The starting design is a 64-residue helical minibinder that has no well-defined way of sitting on its target, an archaeal 4-vinyl reductase (4VR) domain-containing protein. All structures and outcomes here come from computation, with nothing measured by experiment.

Target sequence: MESVRSYEMGYIALIAGLLDILEEANGVEVTEDMMYLNGRRRGEHIGKKLGADKDPHTAISEFITYVKPYFEIEVIKESNTRNGYVAQIHVNKCMIKEMCRNRGISIKNPLCRSTRGFIEGALAFMTGMQVAEYTSLVNWEKCQGSVEFKRKRDILGFLR

Starting design: MSDSDDDSRERFFDRFARDFLDFVAEELIEAAERVERNTGDEDLKERLTPAVRALEAFRRALRQ

Computed backbone of the complex, before any changes:
Amino acid sequence: MESVRSYEMGYIALIAGLLDILEEANGVEVTEDMMYLNGRRRGEHIGKKLGADKDPHTAISEFITYVKPYFEIEVIKESNTRNGYVAQIHVNKCMIKEMCRNRGISIKNPLCRSTRGFIEGALAFMTGMQVAEYTSLVNWEKCQGSVEFKRKRDILGFLR
Amino acid sequence: MSDSDDDSRERFFDRFARDFLDFVAEELIEAAERVERNTGDEDLKERLTPAVRALEAFRRALRQ
């Protein structure tokens, strides 16, 4: 039905298998840190390609367009906050999740830390802001989360 | 290399996904080799070697 699905599933399954071995050897925390850093470096690279000095709305829109074939990310709600900006997102399609479903692999695996790093790294570079992604729901239908942007301020975040 | 191909979603998407997963694979391969050097657990080595070999073969195939 989908040759793309079969091929990428094989690659991700091999990666997941090696990740499991390394978690056993090094512990979960070290492995998750490695995955986060990997994602962040890639995210910063993509942010450099897309450009700096962007407001959060523009950065999110351009990032989503760039990654669309791999991740279908939908912005549900955006709002200004006292210290920045917040976007609520749904990830409606993820090739990693499709692989996990067909192979019986847990959808809660260290590769999601790479995705978090990827989003944070790209958007932080593009906006010059502090960016944190939070996952609120992971299931087979979709993933839900938020992306919080905070302006850099003096030590105590005094407003201007 | 690159084709004019009809990869409206597949070939360019595969290259993006490959770069992402390829970097992850490199990190994991290096970590696995470090574990092999530092562990006395032969069962662990026997599990790591074929997993590393499979990833290297897969990465080689993607570069073609």

Each trial changes the parent sequence, the best design so far. Residues belong to the binder unless identified as the target's.

## Trial 1: L21K+R59Q

Q: L21 lies in the second helix and R59 in the third, neither with reliable contacts. Suppose L21K+R59Q were introduced. What would happen to binding?

A: It is predicted to weaken, so the starting design remains the parent sequence. The variant also lacks a settled pose, leaving no contacts to explain why.

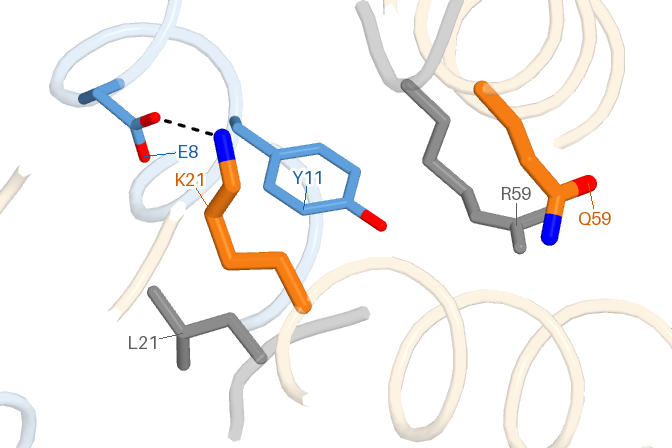
L21K+R59Q near target E8 and Y11, with the old binder laid onto the new pose, old side chains gray, new ones orange and target residues blue. These views use one predicted model apiece and draw its polar contacts as dashes; the description keeps to bonds found in a majority of the models.

## Trial 2: L21Y+V35T

Q: L21 and V35, both in the second helix, have no established partners. Would L21Y+V35T outcompete the parent sequence for the target?

A: Yes, it is predicted to, and both substitutions carry forward. A defined pose appears, with Y21 against target E8, Y11, I12, I15 and M95, and T35 hydrogen bonding to target N26. A broad ring and an added hydroxyl may each help anchor the helix.

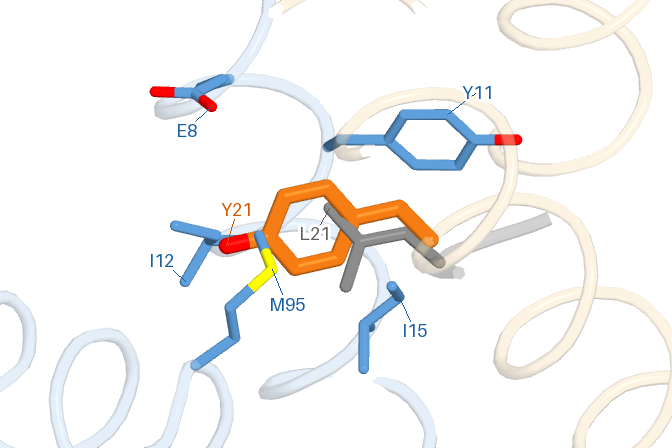
L21Y beside target E8, Y11, I12, I15 and M95, with the old binder laid onto the new pose.

## Trial 3: A31G+L62I

Q: A31 rests on target M34, and L62, near the binder's end, on target Y7 and Y11. Does A31G+L62I still hold onto the target as well?

A: No, the modelled hold is weaker and the pose becomes uncertain. Glycine removes a methyl group and loosens helices, while isoleucine branches closer to the backbone. Either could be responsible.

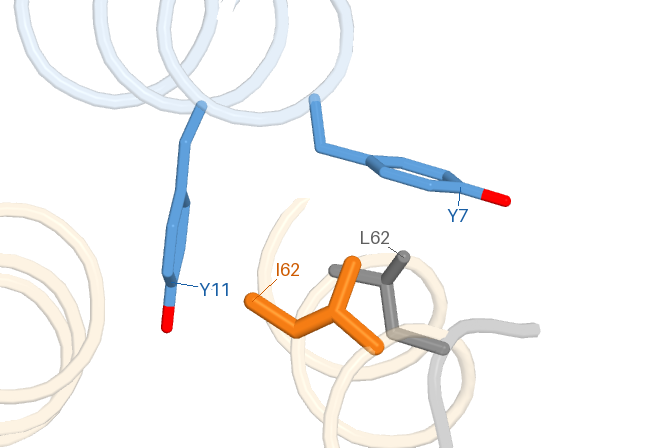
L62I beside target Y7 and Y11.

## Trial 4: Y21N

Q: Y21 lies against target E8, Y11, I12, I15 and M95. What does Y21N do to complex formation?

A: Complex formation is predicted to be disfavoured, and no reliable pose remains. This lone substitution shows that the tyrosine matters, probably because a short, polar asparagine cannot cover the same largely hydrophobic patch.

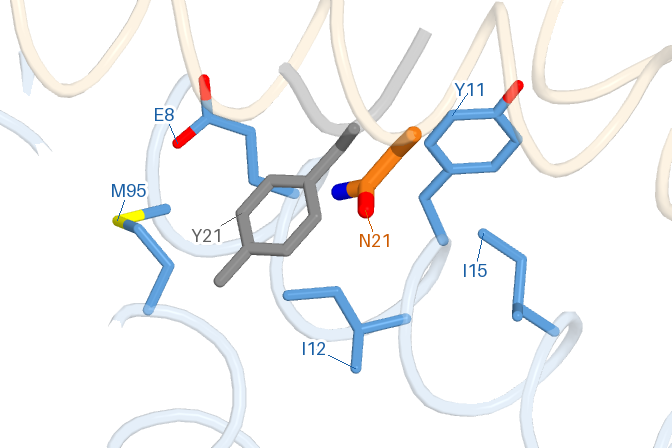
Y21N among target E8, Y11, I12, I15 and M95.

## Trial 5: R59W

Q: R59 leans on target Y11. Is R59W going to bind the target worse?

A: Yes, worse in the prediction, and the binder's placement becomes unclear. Although aromatic rings often pair well, tryptophan may be too bulky and rigid to replace a flexible chain here.

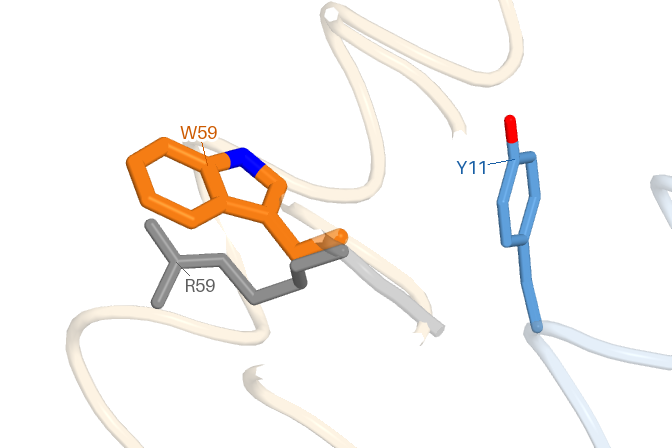
R59W next to target Y11.

## Trial 6: D22H+R47Q

Q: D22 touches and hydrogen bonds to target Y11. R47, in the third helix, lies on target I21 and forms a salt bridge with target E24. Suppose D22H+R47Q were introduced. What would happen to binding?

A: It is expected to weaken, with no dependable pose left. Glutamine cannot form the salt bridge, and histidine may be a poorer partner for the tyrosine hydroxyl, but their effects cannot be separated.

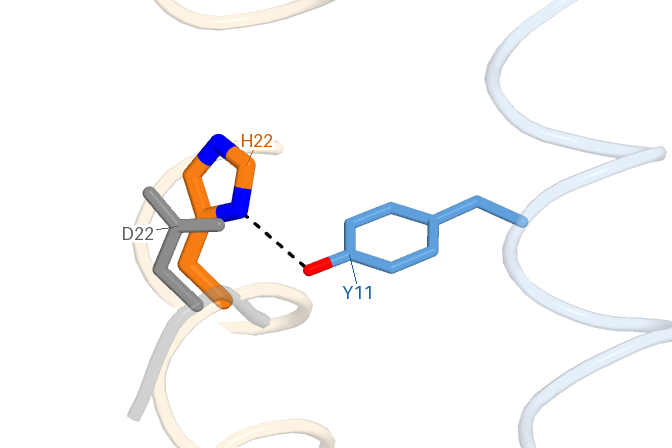
D22H next to target Y11.

## Trial 7: L28V

Q: L28, midway along the second helix, meets target I15, L18 and M35. Would L28V outcompete the parent sequence?

A: Yes, by prediction it would, and V28 is kept. It sits against target L18 and L19, while V24 gains contact with target L111 and F16 loses a backbone hydrogen bond to target Y70. The smaller hydrophobic side chain may let the helix settle more snugly.

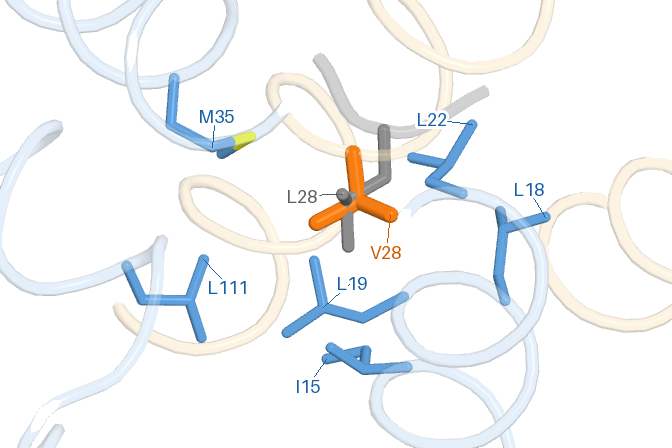
L28V among target I15, L18, L19, L22, M35 and L111.

## Trial 8: V28D

Q: V28 nestles against target L18 and L19. Does V28D still hold onto the target as well?

A: No, the computed hold is far weaker, and the pose is no longer defined. Aspartate is close to valine in size, so the likely problem is burying a charge among leucines that cannot compensate for its lost water.

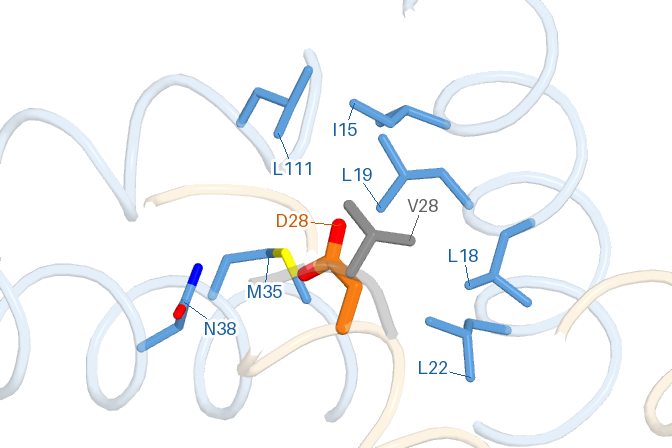
V28D among target I15, L18, L19, L22, M35, N38 and L111.

## Trial 9: E27L+F58Y

Q: E27 touches target N38 and R42, hydrogen bonding to target S114 and, through a backbone bond, to target N38. In the third helix, F58 lies against target Y7, G10, Y11 and L14. How does E27L+F58Y affect complex formation?

A: Complex formation is predicted to be favoured, and both substitutions join the parent sequence. L27 keeps the contacts with target N38 and R42 but gives up the bond to target S114. Y58 adds a hydrogen bond to the backbone of target Y7. That bond could help, as could removing a partly buried charge at position 27.

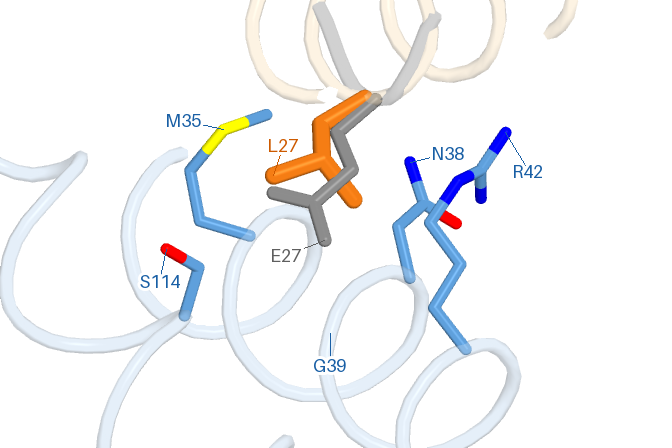
E27L beside target M35, N38, G39, R42 and S114.

## Trial 10: D22Y

Q: D22 hydrogen bonds to target Y11. Is D22Y going to bind the target worse?

A: Yes, predicted binding is worse. Y22 only grazes target Y11. Y21 gains a backbone hydrogen bond to that residue and A54 reaches target L14, but L55 loses target L14 and Y58 loses its bond to target Y7. Together with trial 6, this suggests a compact hydrogen bond acceptor suits position 22 better than a ring.

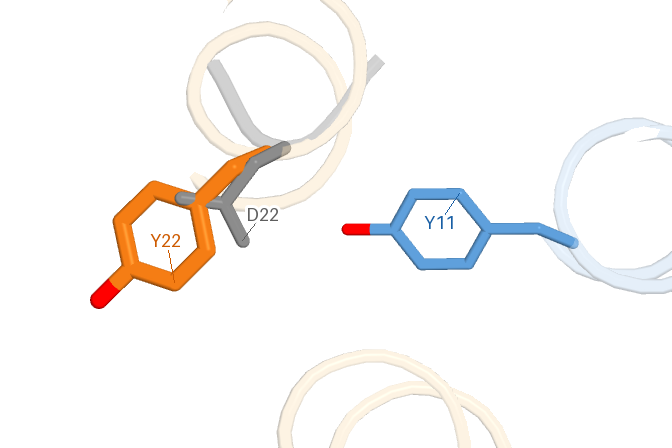
D22Y next to target Y11.

## Trial 11: E26R+A32S

Q: In the second helix, E26 forms a salt bridge with target R42, and A32 touches target L18. Suppose E26R+A32S were introduced. What would happen to binding?

A: It is predicted to weaken. R26 puts a positive charge against target R42, and E30 also loses its salt bridge to that arginine. S32 only brushes target L18 and L22, although A51 and L55 now reach target L18. Repulsion is a plausible cause, but the polar serine may share the blame.

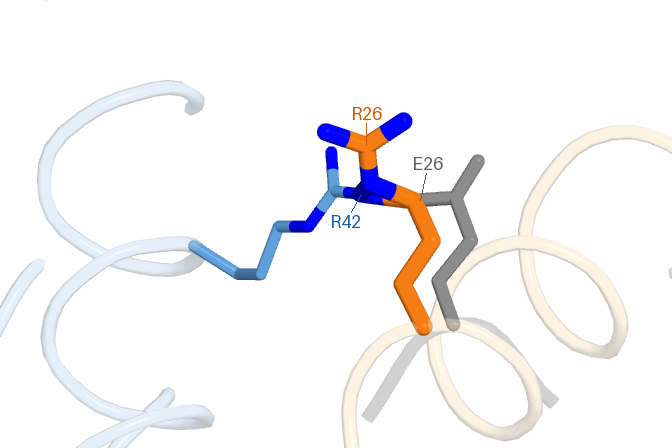
E26R next to target R42.

## Trial 12: F16P

Q: F16, early in the second helix, rests on P69 and Y70 in a target loop. Would F16P outcompete the parent sequence?

A: Yes, the prediction says it would, and P16 carries forward. Proline makes only glancing contact with target Y70, so the contacts do not explain the gain. Proline can be tolerated near the start of a helix and might favour a useful backbone shape.

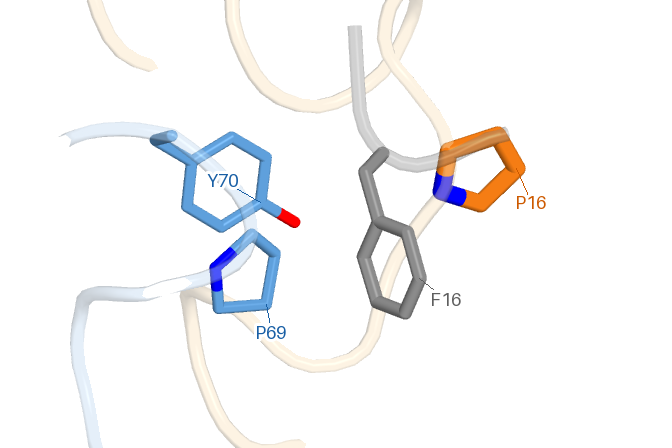
F16P beside target P69 and Y70.

## Trial 13: R59K

Q: R59 still rests against target Y11. Does R59K hold onto the target as well as before?

A: Yes, about as well in the model, and the parent sequence keeps R59. Lysine touches the same tyrosine, suggesting that one long, flexible, positive side chain can stand in for another.

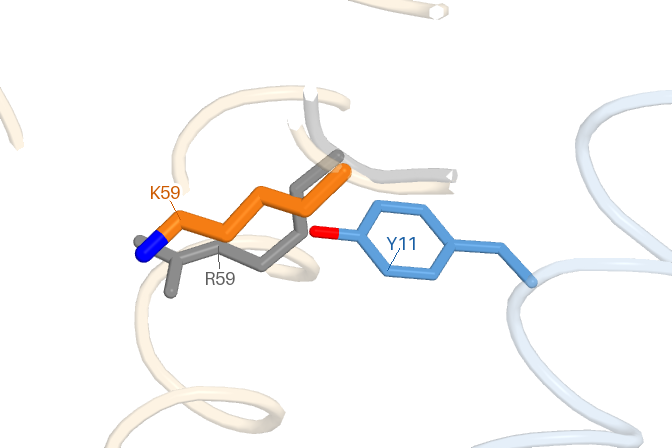
R59K next to target Y11.

## Trial 14: A17G

Q: A17, in the second helix, just skims target E8 and M95. What does A17G do to complex formation?

A: It is predicted to leave complex formation about the same, and is not adopted. G17 lightly touches target Y70 and M95, while L27 loses contact with target R42. The alanine's methyl group probably contributes little.

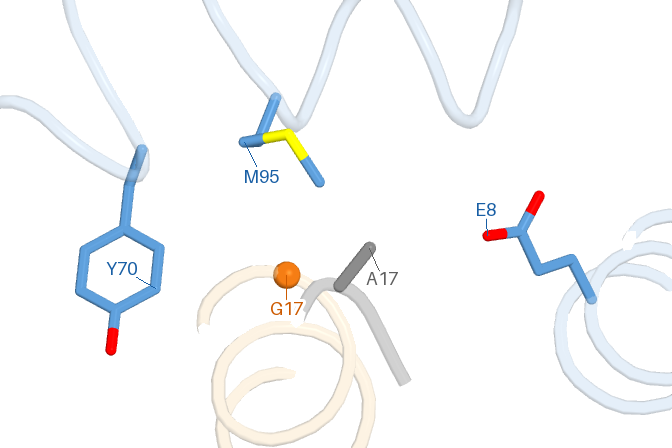
A17G near target E8, Y70 and M95.

## Trial 15: R59M

Q: R59 lies along target Y11. Is R59M going to bind the target worse?

A: No, it is predicted to bind better, and M59 is kept. Methionine maintains the contact, and R18 now reaches target Y11 as A25 and L55 lose touch with it. Given the results with lysine and tryptophan, a slender, flexible, uncharged hydrophobic chain seems to suit this ring best.

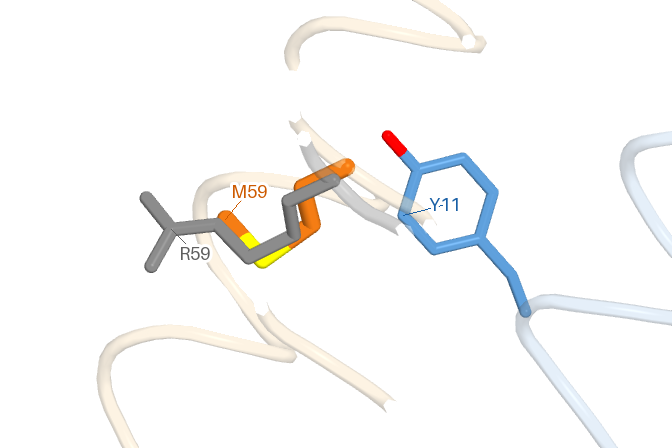
R59M next to target Y11.

## Trial 16: E30Q+R47E

Q: E30, in the second helix, forms salt bridges with target R41 and R42. R47 pairs with target E24 and touches target I21. Suppose E30Q+R47E were introduced. What would happen to binding?

A: It is expected to weaken. Q30 loses both bridges and only grazes target N38. E47 still touches target I21 but faces the like charge of target E24. V28 also loses target L19, and L55 replaces R18 on target Y11. Poorer charge matching at either site could account for the result.

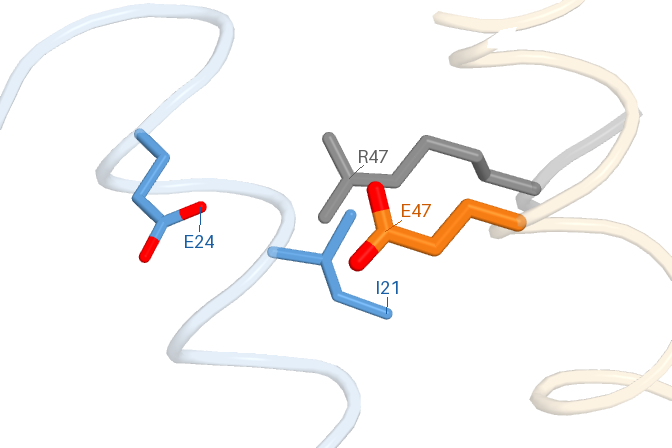
R47E beside target I21 and E24.

## Trial 17: D19Y+L27H

Q: D19, in the second helix, lightly touches target Y70. L27 lies against target N38 and R42, with a backbone hydrogen bond to the former. Would D19Y+L27H outcompete the parent sequence?

A: No, it is predicted to lose by a wide margin. Y19 finds no lasting partner, and L55 again replaces R18 on target Y11. H27 keeps leucine's contacts and adds hydrogen bonds to target S114 and the backbone of target G39. These extra contacts do not explain the decline. Burying a polar ring may be costly, but either substitution could be responsible.

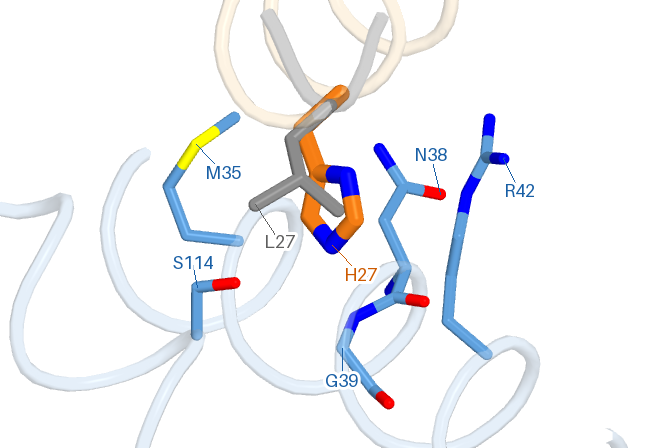
L27H beside target M35, N38, G39, R42 and S114.

## Trial 18: V28Q+Y58F

Q: V28 meets target L18 and L19. Y58 lies against target Y7, G10, Y11 and L14 and hydrogen bonds to the Y7 backbone. Does V28Q+Y58F still hold onto the target as well?

A: No, the predicted hold is far weaker. Q28 touches target I15 and L18 and bonds to the I15 backbone, while F58 loses the hydrogen bond and target G10. F12 and F13 gain contacts, but R18, V24 and A25 lose some. As with V28D, polarity among hydrophobic residues is a likely cost, though the missing hydroxyl may contribute.

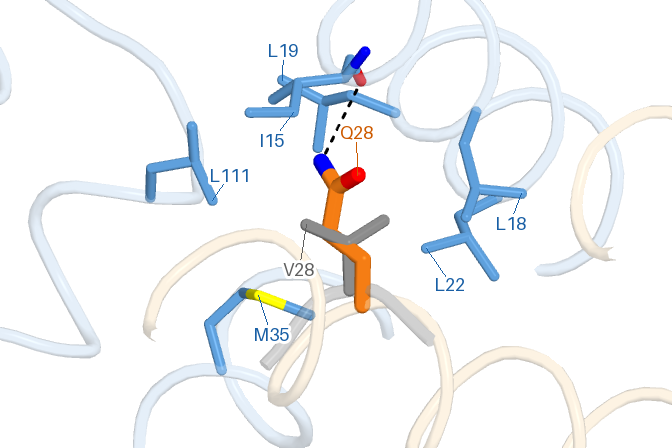
V28Q among target I15, L18, L19, L22, M35 and L111.

## The resulting design

The best design comes from trial 15 and carries F16P+L21Y+E27L+L28V+V35T+F58Y+R59M. It has a well-defined modelled interface and is predicted to bind far better than the starting design.

Final sequence: MSDSDDDSRERFFDRPARDFYDFVAELVIEAAERTERNTGDEDLKERLTPAVRALEAYMRALRQ

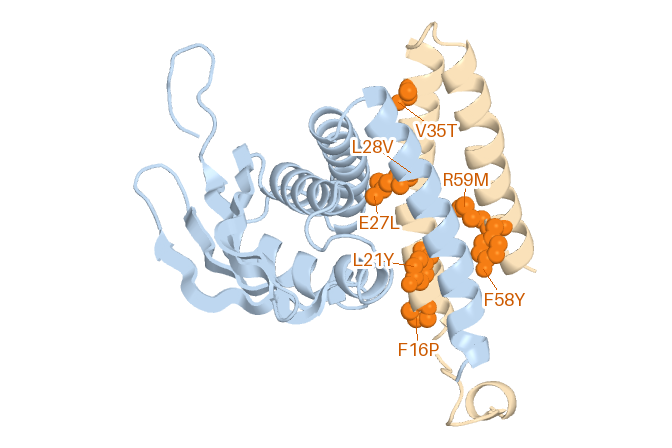
The whole final complex, with the target pale blue, the binder pale orange and side chains that differ from the start as orange spheres.

## What this target wants

The predictions favour two binder helices covering a largely hydrophobic stretch of target helix, from Y7 to L22. The best-supported choices are tyrosine at binder position 21, a small hydrophobic residue at 28 facing target L18 and L19, and flexible methionine at 59 on target Y11. L27, T35 and Y58 belong to favoured pairs, though none was tested alone. F20, F23, V24, L55 and L62 extend the modelled packing, and proline is preferred to phenylalanine at 16 for reasons the contacts leave open.

Around this core, the predictions favour keeping polar partners matched: D22 with target Y11, E26 and E30 with the target's R41 and R42 patch, and R47 with target E24. They argue against charged or polar side chains at 28, a small polar one at 21, rings at 22, tryptophan at 59 and like charges facing each other. Additional contacts alone do not assure better predicted binding.